The target is the cytotoxic translational repressor of a bacterial toxin-antitoxin stability system, shown here as a sequence that may be only one domain of the protein.

Target sequence: MLPENVQNLLIALKKDIEANGPIRGNWPNFSALSNNQYHCHLKKGHPSFVAIWEVMDKEIRLIEVIYAGTQEKAPY

Starting binder, a minibinder: DKEEILKKAEEVHKAAVKALEKAGGKKARKAINFLDDTLDFLEDLLDDSDSSTSEEDLISFVRTSLITLIELLL

Co-folded model of the target and the binder:
């Protein structure tokens, strides 16, 4: 479903989060959606692609990507 | 220096692609595409100007991408 280039960027994002934590301001349009959910843009354009991740457990740094897809269909 | 970091990333990317093309195969092609897409992202990030991305964040991104690449090949 996702374009291959978006899938590759999502893989890179997941690794960056695992290595450095959920606050990834180096990714475009990074912002907190709530106290435990964050987003960034993976690809600008029409359509734009975004990712959302959620901190499931801060103590063990359990973080999951809960959405990756077009900005139009994002759950925010 | 962000431009120097990008130049080093391009050199590593070029060397890695050359080696992967020599090896061939489906995994090598996927790894090449991954490297191409992550380098394109880095170039776009630096071209956007107003990025607050630090040099250390860029280095960490490149390092993580290379480690991910190795994991994909295994």
């Amino acid at each position: 479903m996702l374009p291959e280039n978006v899938q590759n960027l999502l893989i890179a994002l997941k690794k960056d989060i695992e290595a450095n934590g959920p606050i990834r301001g180096n990714w475009p349009n990074f912002s907190a959606l709530s106290n435990n959910q964050y987003h960034c843009h993976l690809k600008k354009g029409h359509p734009s692609f975004v990712a959302i991740w959620e901190v499931m457990d801060k103590e063990i740094r359990l973080i999951e990507v809960i959405y990756a897809g077009t900005q139009e269909k994002a759950p925010y | 220096d962000k431009e120097e970091i990008l130049k080093k990333a391009e050199e590593v990317h070029k060397a890695a692609v050359k080696a992967l093309e020599k090896a061939g195969g489906k995994k090598a092609r996927k790894a090449i595409n991954f490297l191409d897409d992550t380098l394109d992202f880095l170039e776009d990030l630096l071209d956007d100007s107003d990025s607050s991305t630090s040099e250390e964040d860029l280095i960490s991104f490149v390092r993580t991408s290379l480690i991910t690449l190795i994991e994909l090949l295994l």

Every structure and every binding outcome described here is computed from models; none has been measured.

Trial 1 takes the starting design as the reference and makes one change, F61L, in the binder's third helix. What happens when this aromatic side chain becomes a smaller, aliphatic one?

Result: The variant scores below the reference, which stays in place. In the reference, the binder's Phe61 packs against the target's Trp27. For Leu61 the model gives no pose that can be trusted, so its contacts are unknown. Losing the aromatic ring may leave Trp27 less well covered in this setting.

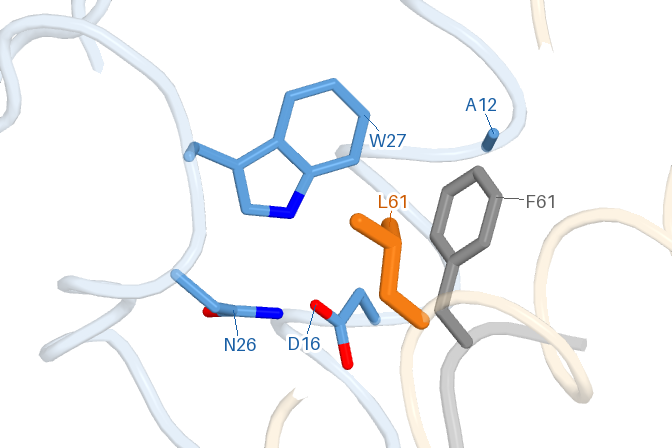
Close-up of F61L, with the old side chain in gray, the new one in orange and the target's Ala12, Asp16, Asn26 and Trp27 in blue. The close-ups each come from a single predicted structure, whose polar contacts are dashed; the description keeps to bonds found in a majority of the models.

Trial 2 returns to the starting design and tests K30R/D37S, both in the binder's second helix. Does it matter if a positive charge changes shape and a negative one gives way to a small hydroxyl?

Result: Predicted binding is about level with the reference, which is kept. Lys30 has no steady target contact, and Arg30 only grazes the target's Ile11. Ser37 keeps what Asp37 has: packing on the target's Asn5 and Asn8 and a hydrogen bond to Asn8. Serine is also polar, which probably lets it stand in for aspartate here. Elsewhere, the binder's Ser60 loses its hydrogen bond to the target's Asn20, while Leu45 gains packing on Pro28.

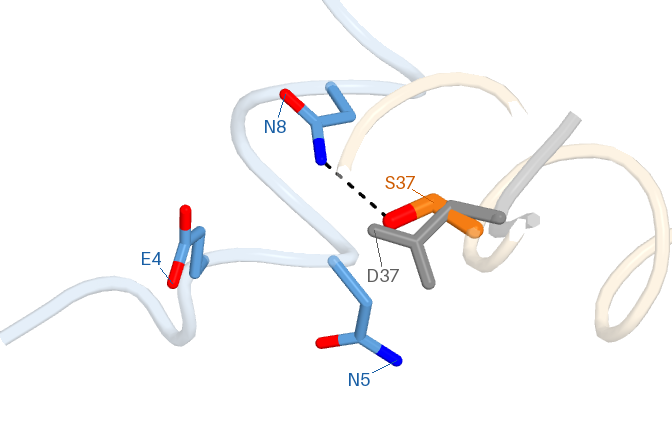
Close-up of D37S beside the target's Glu4, Asn5 and Asn8.

Trial 3 makes three changes to the starting design, D57G/F61L/T64I, all in the binder's third helix. How does F61L fare in this company?

Result: The triple variant is more likely to bind, by the model, and becomes the new reference. Leu61 now packs on the target's Asn26 and Trp27. Gly57 barely meets Asn26, which Asp57 had packed against. At position 64, threonine's contact with the target's Lys15 gives way to isoleucine's contacts with Ala12 and Asp16, and the greasier side chain plausibly suits Ala12. The binder's Ser60 also moves its hydrogen bond from Asn20 to Asn26. F61L alone did not help the starting design, so the gain depends on the combination, and the trial cannot divide the credit.

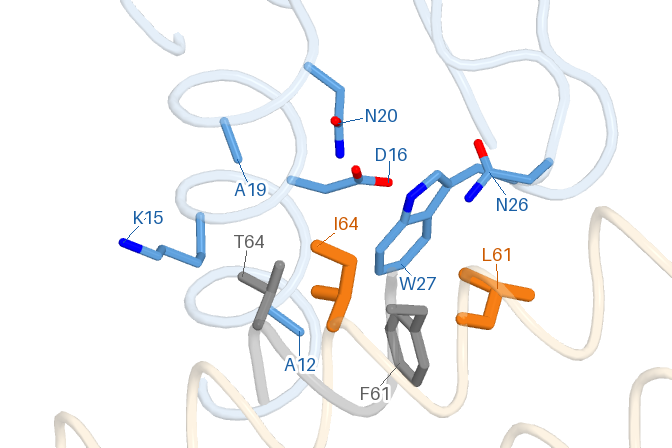
Close-up of T64I and F61L, with the target's Ala12, Lys15, Asp16, Ala19, Asn20, Asn26 and Trp27.

Trial 4 applies F34Q/F41Y/L61H to the new reference, with the first two changes in helix 2 and the third in helix 3. Can these positions accept more polar side chains?

Result: The variant is predicted to impair binding severely, and the reference stands. Before the changes, the binder's Phe34 packs on the target's Asn8 and Ala12, Phe41 on Leu9, Trp27 and Pro28, and Leu61 on Asn26 and Trp27. None of the replacements has a reliable modelled position. Added polarity probably fits this largely greasy surface poorly, but the three effects cannot be separated.

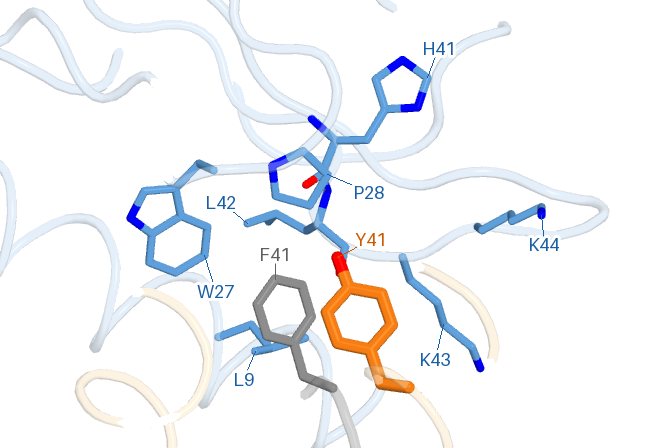
Close-up of F41Y near the target's Leu9, Trp27, Pro28, His41, Leu42, Lys43 and Lys44.

Trial 5 makes a single change, T53V, in a loop of the binder. Does swapping a hydroxyl for a methyl group matter here?

Result: The model sees no real difference, so the reference is unchanged. Both Thr53 and Val53 only skim the target's Asn26, which may be why the swap has so little effect. Around it, the binder's Asn33 gains a hydrogen bond to the target's Glu4, while Ser60 loses its bond to Asn26.

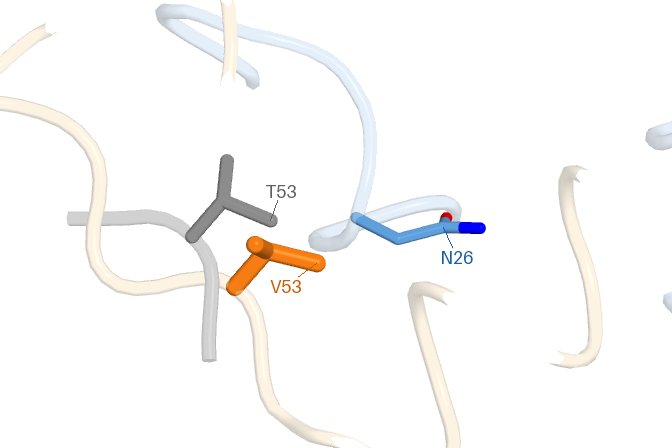
Close-up of T53V beside the target's Asn26.

Trial 6 pairs L61F with E71P, both in the binder's third helix. What follows from restoring phenylalanine at 61 while placing proline at 71?

Result: The pair scores far below the reference and is not carried forward. The binder's Glu71 had packed on the target's Lys15 and formed a salt bridge with it, while Leu61 had packed on Asn26 and Trp27. Neither new residue is placed with confidence. Proline has no charge to offer Lys15, a likely part of the problem, though L61F may contribute too.

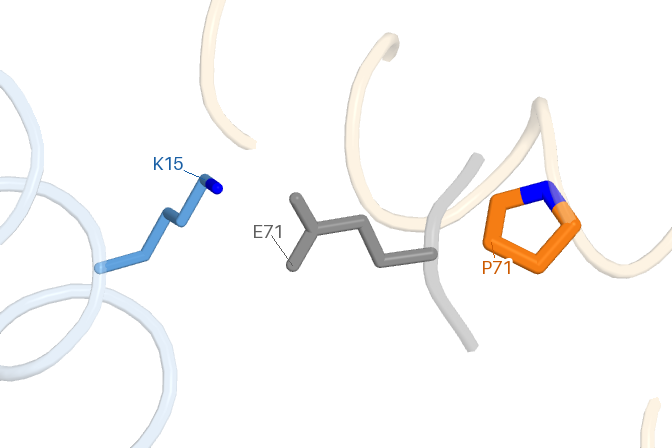
Close-up of E71P near the target's Lys15, with the variant laid onto the earlier design's pose.

Trial 7 changes the same helix 3 position by itself, E71D. What does an acid one carbon shorter do?

Result: This change is expected to enhance affinity, and the variant becomes the reference. Asp71 keeps both the packing and the salt bridge with the target's Lys15, as its retained negative charge would suggest. Nearby, the binder's Ile64 shifts from Ala12 to Lys15, and Thr68 now packs on Ala12. These contacts do not establish why the shorter acid does better.

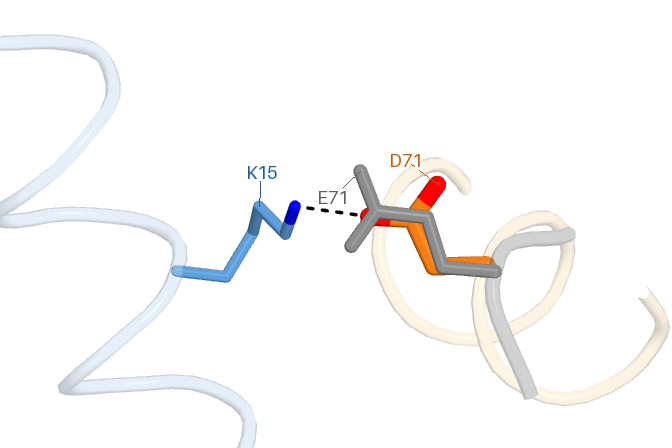
Close-up of E71D beside the target's Lys15.

Trial 8 tests E3K/L42A, in the binder's first and second helices. Can residues with no steady target contact still influence the outcome?

Result: The variant is far less likely to bind, by the model, and the reference is retained. Neither position touches the target steadily before or after. Yet the binder's Asp48 loses its packing on the target's Lys44, Ser60 its hydrogen bond to Asn26, and Leu61 its packing on Asn26. Cutting leucine down to alanine may weaken packing within the binder, but E3K also reverses a charge, and the trial does not separate them.

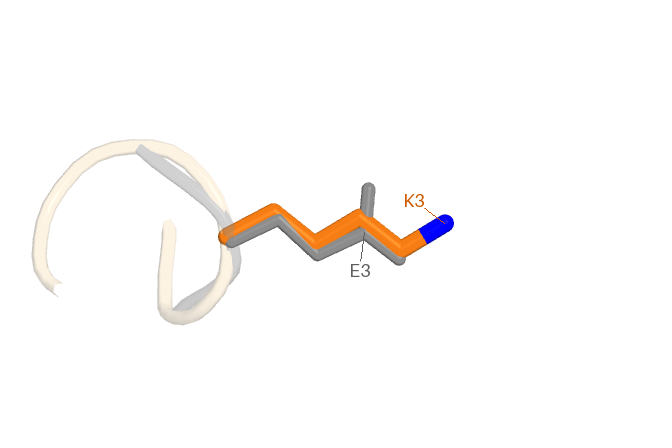
Close-up of E3K, with the old binder laid onto the new pose and no target residue close enough to be drawn.

Trial 9 combines L45I in helix 2 with E56A in helix 3. What do a reshaped greasy side chain and a lost charge do together?

Result: The pair is predicted to boost binding and is carried forward as the reference. Ile45 keeps leucine's packing on the target's Pro28, as expected of two greasy side chains of similar size. Position 56 has no steady target contact in either form. The binder's Phe41 also gains packing on the target's Leu42. Which change helps, and how, remains open.

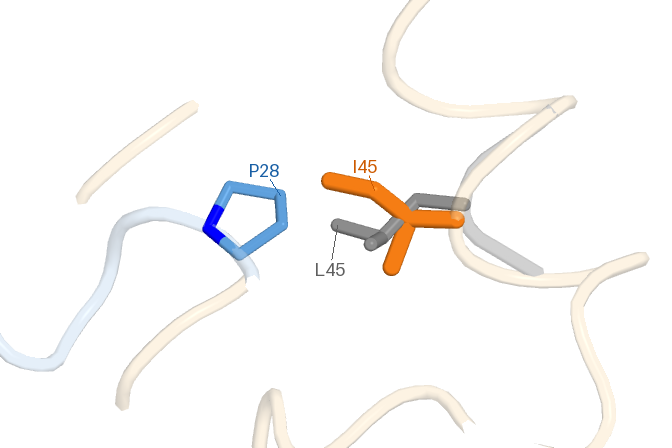
Close-up of L45I beside the target's Pro28.

Trial 10 brings back T53V, now with A16L in the binder's first helix. Does the loop change behave the same in this newer design?

Result: The variant scores above the reference and replaces it. Val53 now packs on the target's Pro28, where Thr53 had only slight contact with Asn26 and Pro28. A greasy side chain plausibly suits proline. Leu16, like Ala16, has no steady target contact. T53V made no clear difference alone in the earlier design, so neither change can claim the gain.

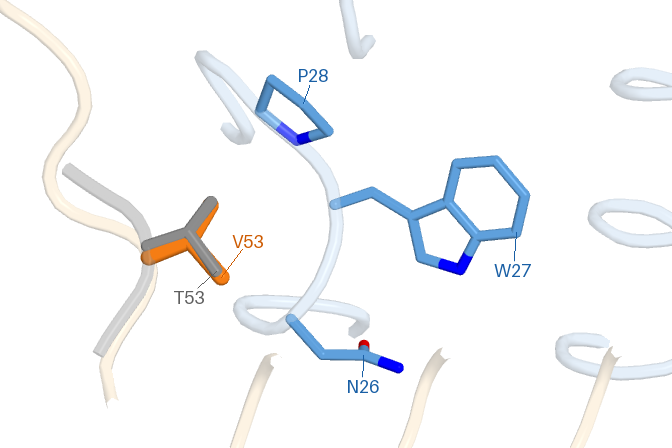
Close-up of T53V with the target's Asn26, Trp27 and Pro28.

Trial 11 applies K26A/I70K/L74N, in helix 2, helix 3 and the loop at the binder's end. What happens when three residues away from the target change together?

Result: The triple variant is predicted to diminish binding, and the reference stays. No position has a steady target contact before or after, so the contacts do not explain the drop. Putting a charge in place of greasy Ile70 might disturb the binder itself, but that is only one candidate among three changes.

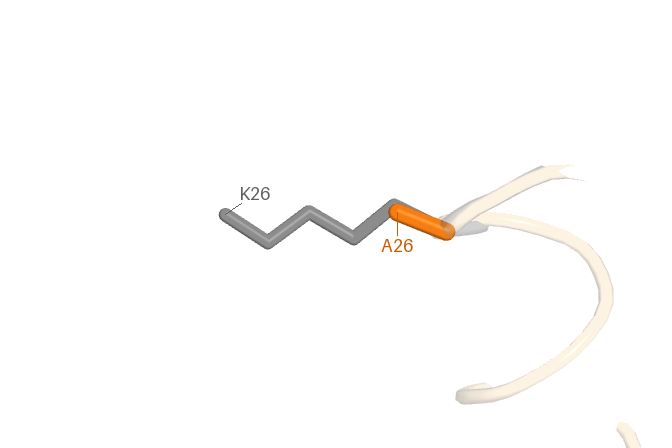
Close-up of K26A, where no target residue is close enough to be drawn.

Trial 12 tests N33A/I45M, both in the binder's second helix. Will a smaller side chain at 33 and a longer, more flexible one at 45 be tolerated?

Result: The variant is expected to reduce affinity greatly, so the reference is kept. Ala33 still lightly touches the target's Glu4 and Asn8, and Met45 still packs on Pro28. However, the binder's Val53 loses its packing on Pro28, and Ser60 its packing on Asn26. Methionine's different shape may disturb these neighbors, though N33A could also be involved.

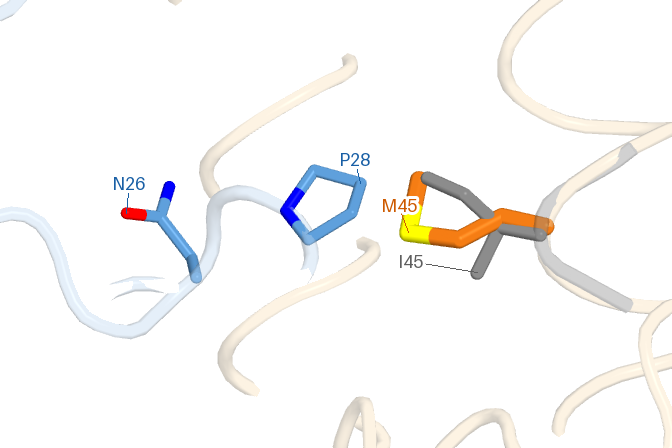
Close-up of I45M near the target's Asn26 and Pro28.

Trial 13 makes three changes, F41M/D48I/L61F, in helix 2, a loop and helix 3. How does the interface respond when greasy side chains are exchanged and an acid is removed?

Result: The variant scores far below the reference, which remains. Beforehand, the binder's Phe41 packs on the target's Leu9, Trp27, Pro28 and Leu42, Asp48 packs on and forms a salt bridge with Lys44, and Leu61 packs on Asn26 and Trp27. The new side chains have no dependable placement. Isoleucine cannot supply the charge that pairs with Lys44, a probable cost, but the share of each change is unknown.

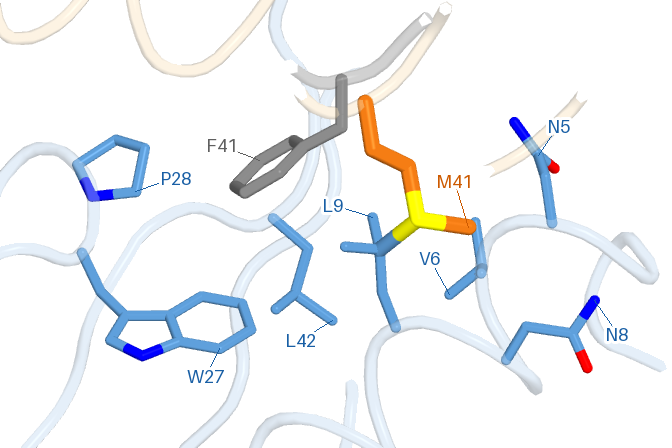
Close-up of F41M with the target's Asn5, Val6, Asn8, Leu9, Trp27, Pro28 and Leu42.

Trial 14 tests F34E/F41W/L61Q, the first two in helix 2 and the last in helix 3. Can a larger aromatic at 41 work alongside an acid at 34 and an amide at 61?

Result: The combination is predicted to impair binding by a wide margin, and the reference holds. It replaces Phe34, which packs on the target's Asn8 and Ala12, along with the Phe41 and Leu61 contacts described in the previous trial. No replacement has a trustworthy pose. A charge at 34 probably sits badly beside Ala12, but nothing here isolates it.

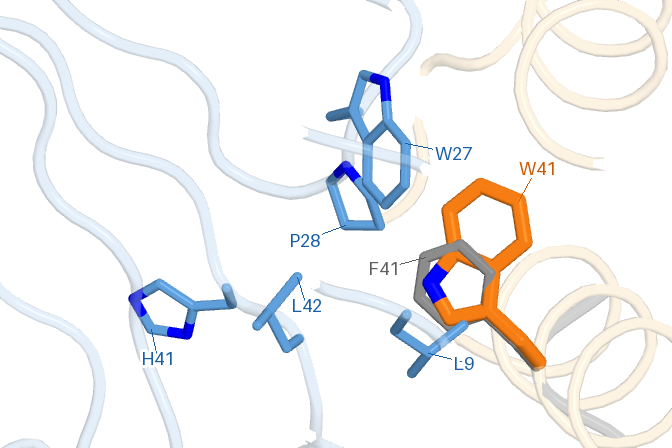
Close-up of F41W near the target's Leu9, Trp27, Pro28, His41 and Leu42, with the variant laid onto the earlier design's pose.

Trial 15 makes F34Q alone, in the binder's second helix. Can an amide do the work of this aromatic ring?

Result: The variant is much less likely to bind, by the model, and is not carried forward. Gln34 still packs on the target's Asn8, and its side chain gains a hydrogen bond to that residue's backbone, but the packing on Ala12 disappears. The new bond apparently does not repay the lost greasy contact. Here the penalty belongs to this one change.

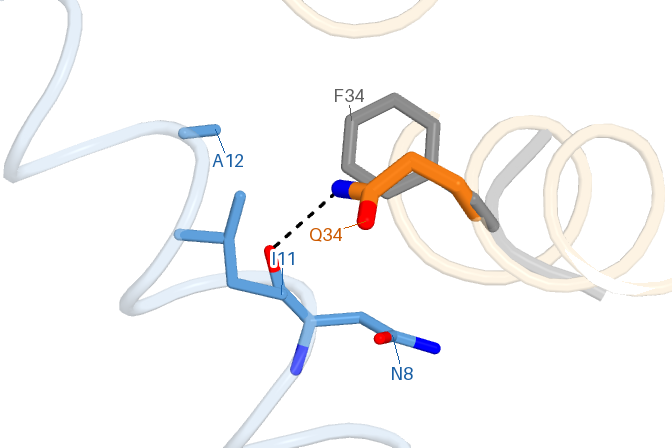
Close-up of F34Q with the target's Asn8, Ile11 and Ala12.

Trial 16 changes one residue in the binder's third helix, T68D. Would a negative charge be welcome at this position?

Result: The change is predicted to diminish binding sharply, and the reference stays. Thr68 packs on the target's Ile11 and Ala12, whereas Asp68 has no confident placement. A charged side chain is probably a poor partner for these two greasy residues.

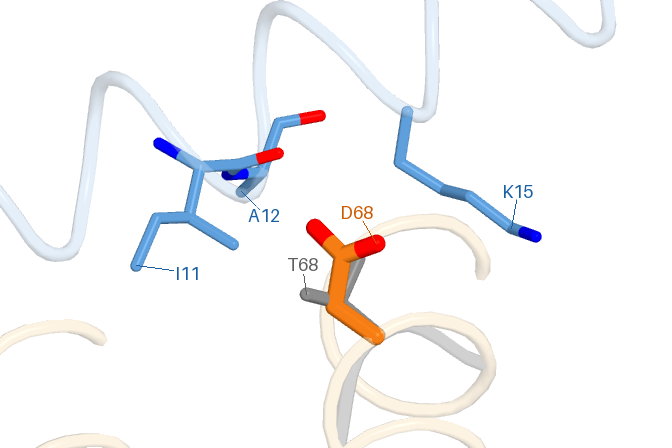
Close-up of T68D near the target's Ile11, Ala12 and Lys15, with the variant laid onto the earlier design's pose.

The overall best is the design from trial 10, which scores far above the starting design. It carries A16L, L45I, T53V, E56A, D57G, F61L, T64I and E71D.

Final binder: DKEEILKKAEEVHKALVKALEKAGGKKARKAINFLDDTLDFLEDILDDSDSSVSEAGLISLVRISLITLIDLLL

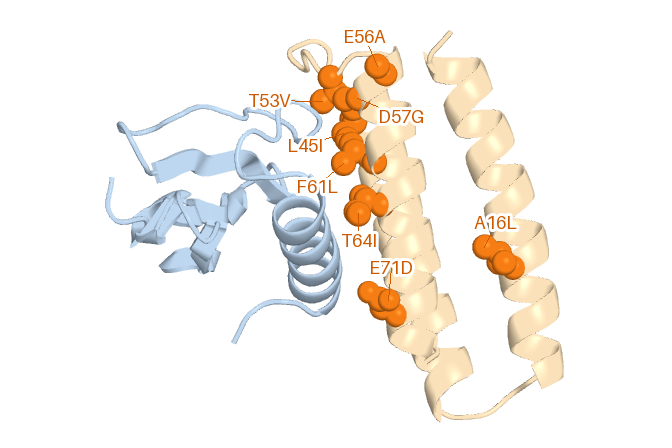
The whole final complex, with the target in pale blue, the binder in pale orange and the side chains that differ from the start as orange spheres.

What does this target want from a binder? The predictions favor a greasy center with polar and acidic contacts around it. Position 34 calls for phenylalanine against Asn8 and Ala12; glutamine alone is heavily penalized. Phenylalanine is also the best choice seen at 41, against Leu9, Trp27, Pro28 and Leu42, although tyrosine, methionine and tryptophan were tried only alongside other changes. Leucine at 61 suits the improved design but not the starting one, so its value depends on its surroundings.

Near Pro28, isoleucine at 45 and valine at 53 belong to the best design, though their separate contributions are unproven. Isoleucine at 64 carries the same doubt. Threonine at 68 is worth keeping, and aspartate there is best avoided.

For the target's lysines, the models favor acids: aspartate at 71 for Lys15, where it outdoes glutamate, and aspartate at 48 for Lys44, where the only replacement came within a failed combination. Position 37 needs a polar side chain that can reach Asn8, and serine appears to serve about as well as aspartate. Serine at 60, never varied, hydrogen-bonds to Asn26 in the final model.

Finally, residues that never touch the target still deserve care, since combined changes at such positions led to both predicted gains and predicted losses.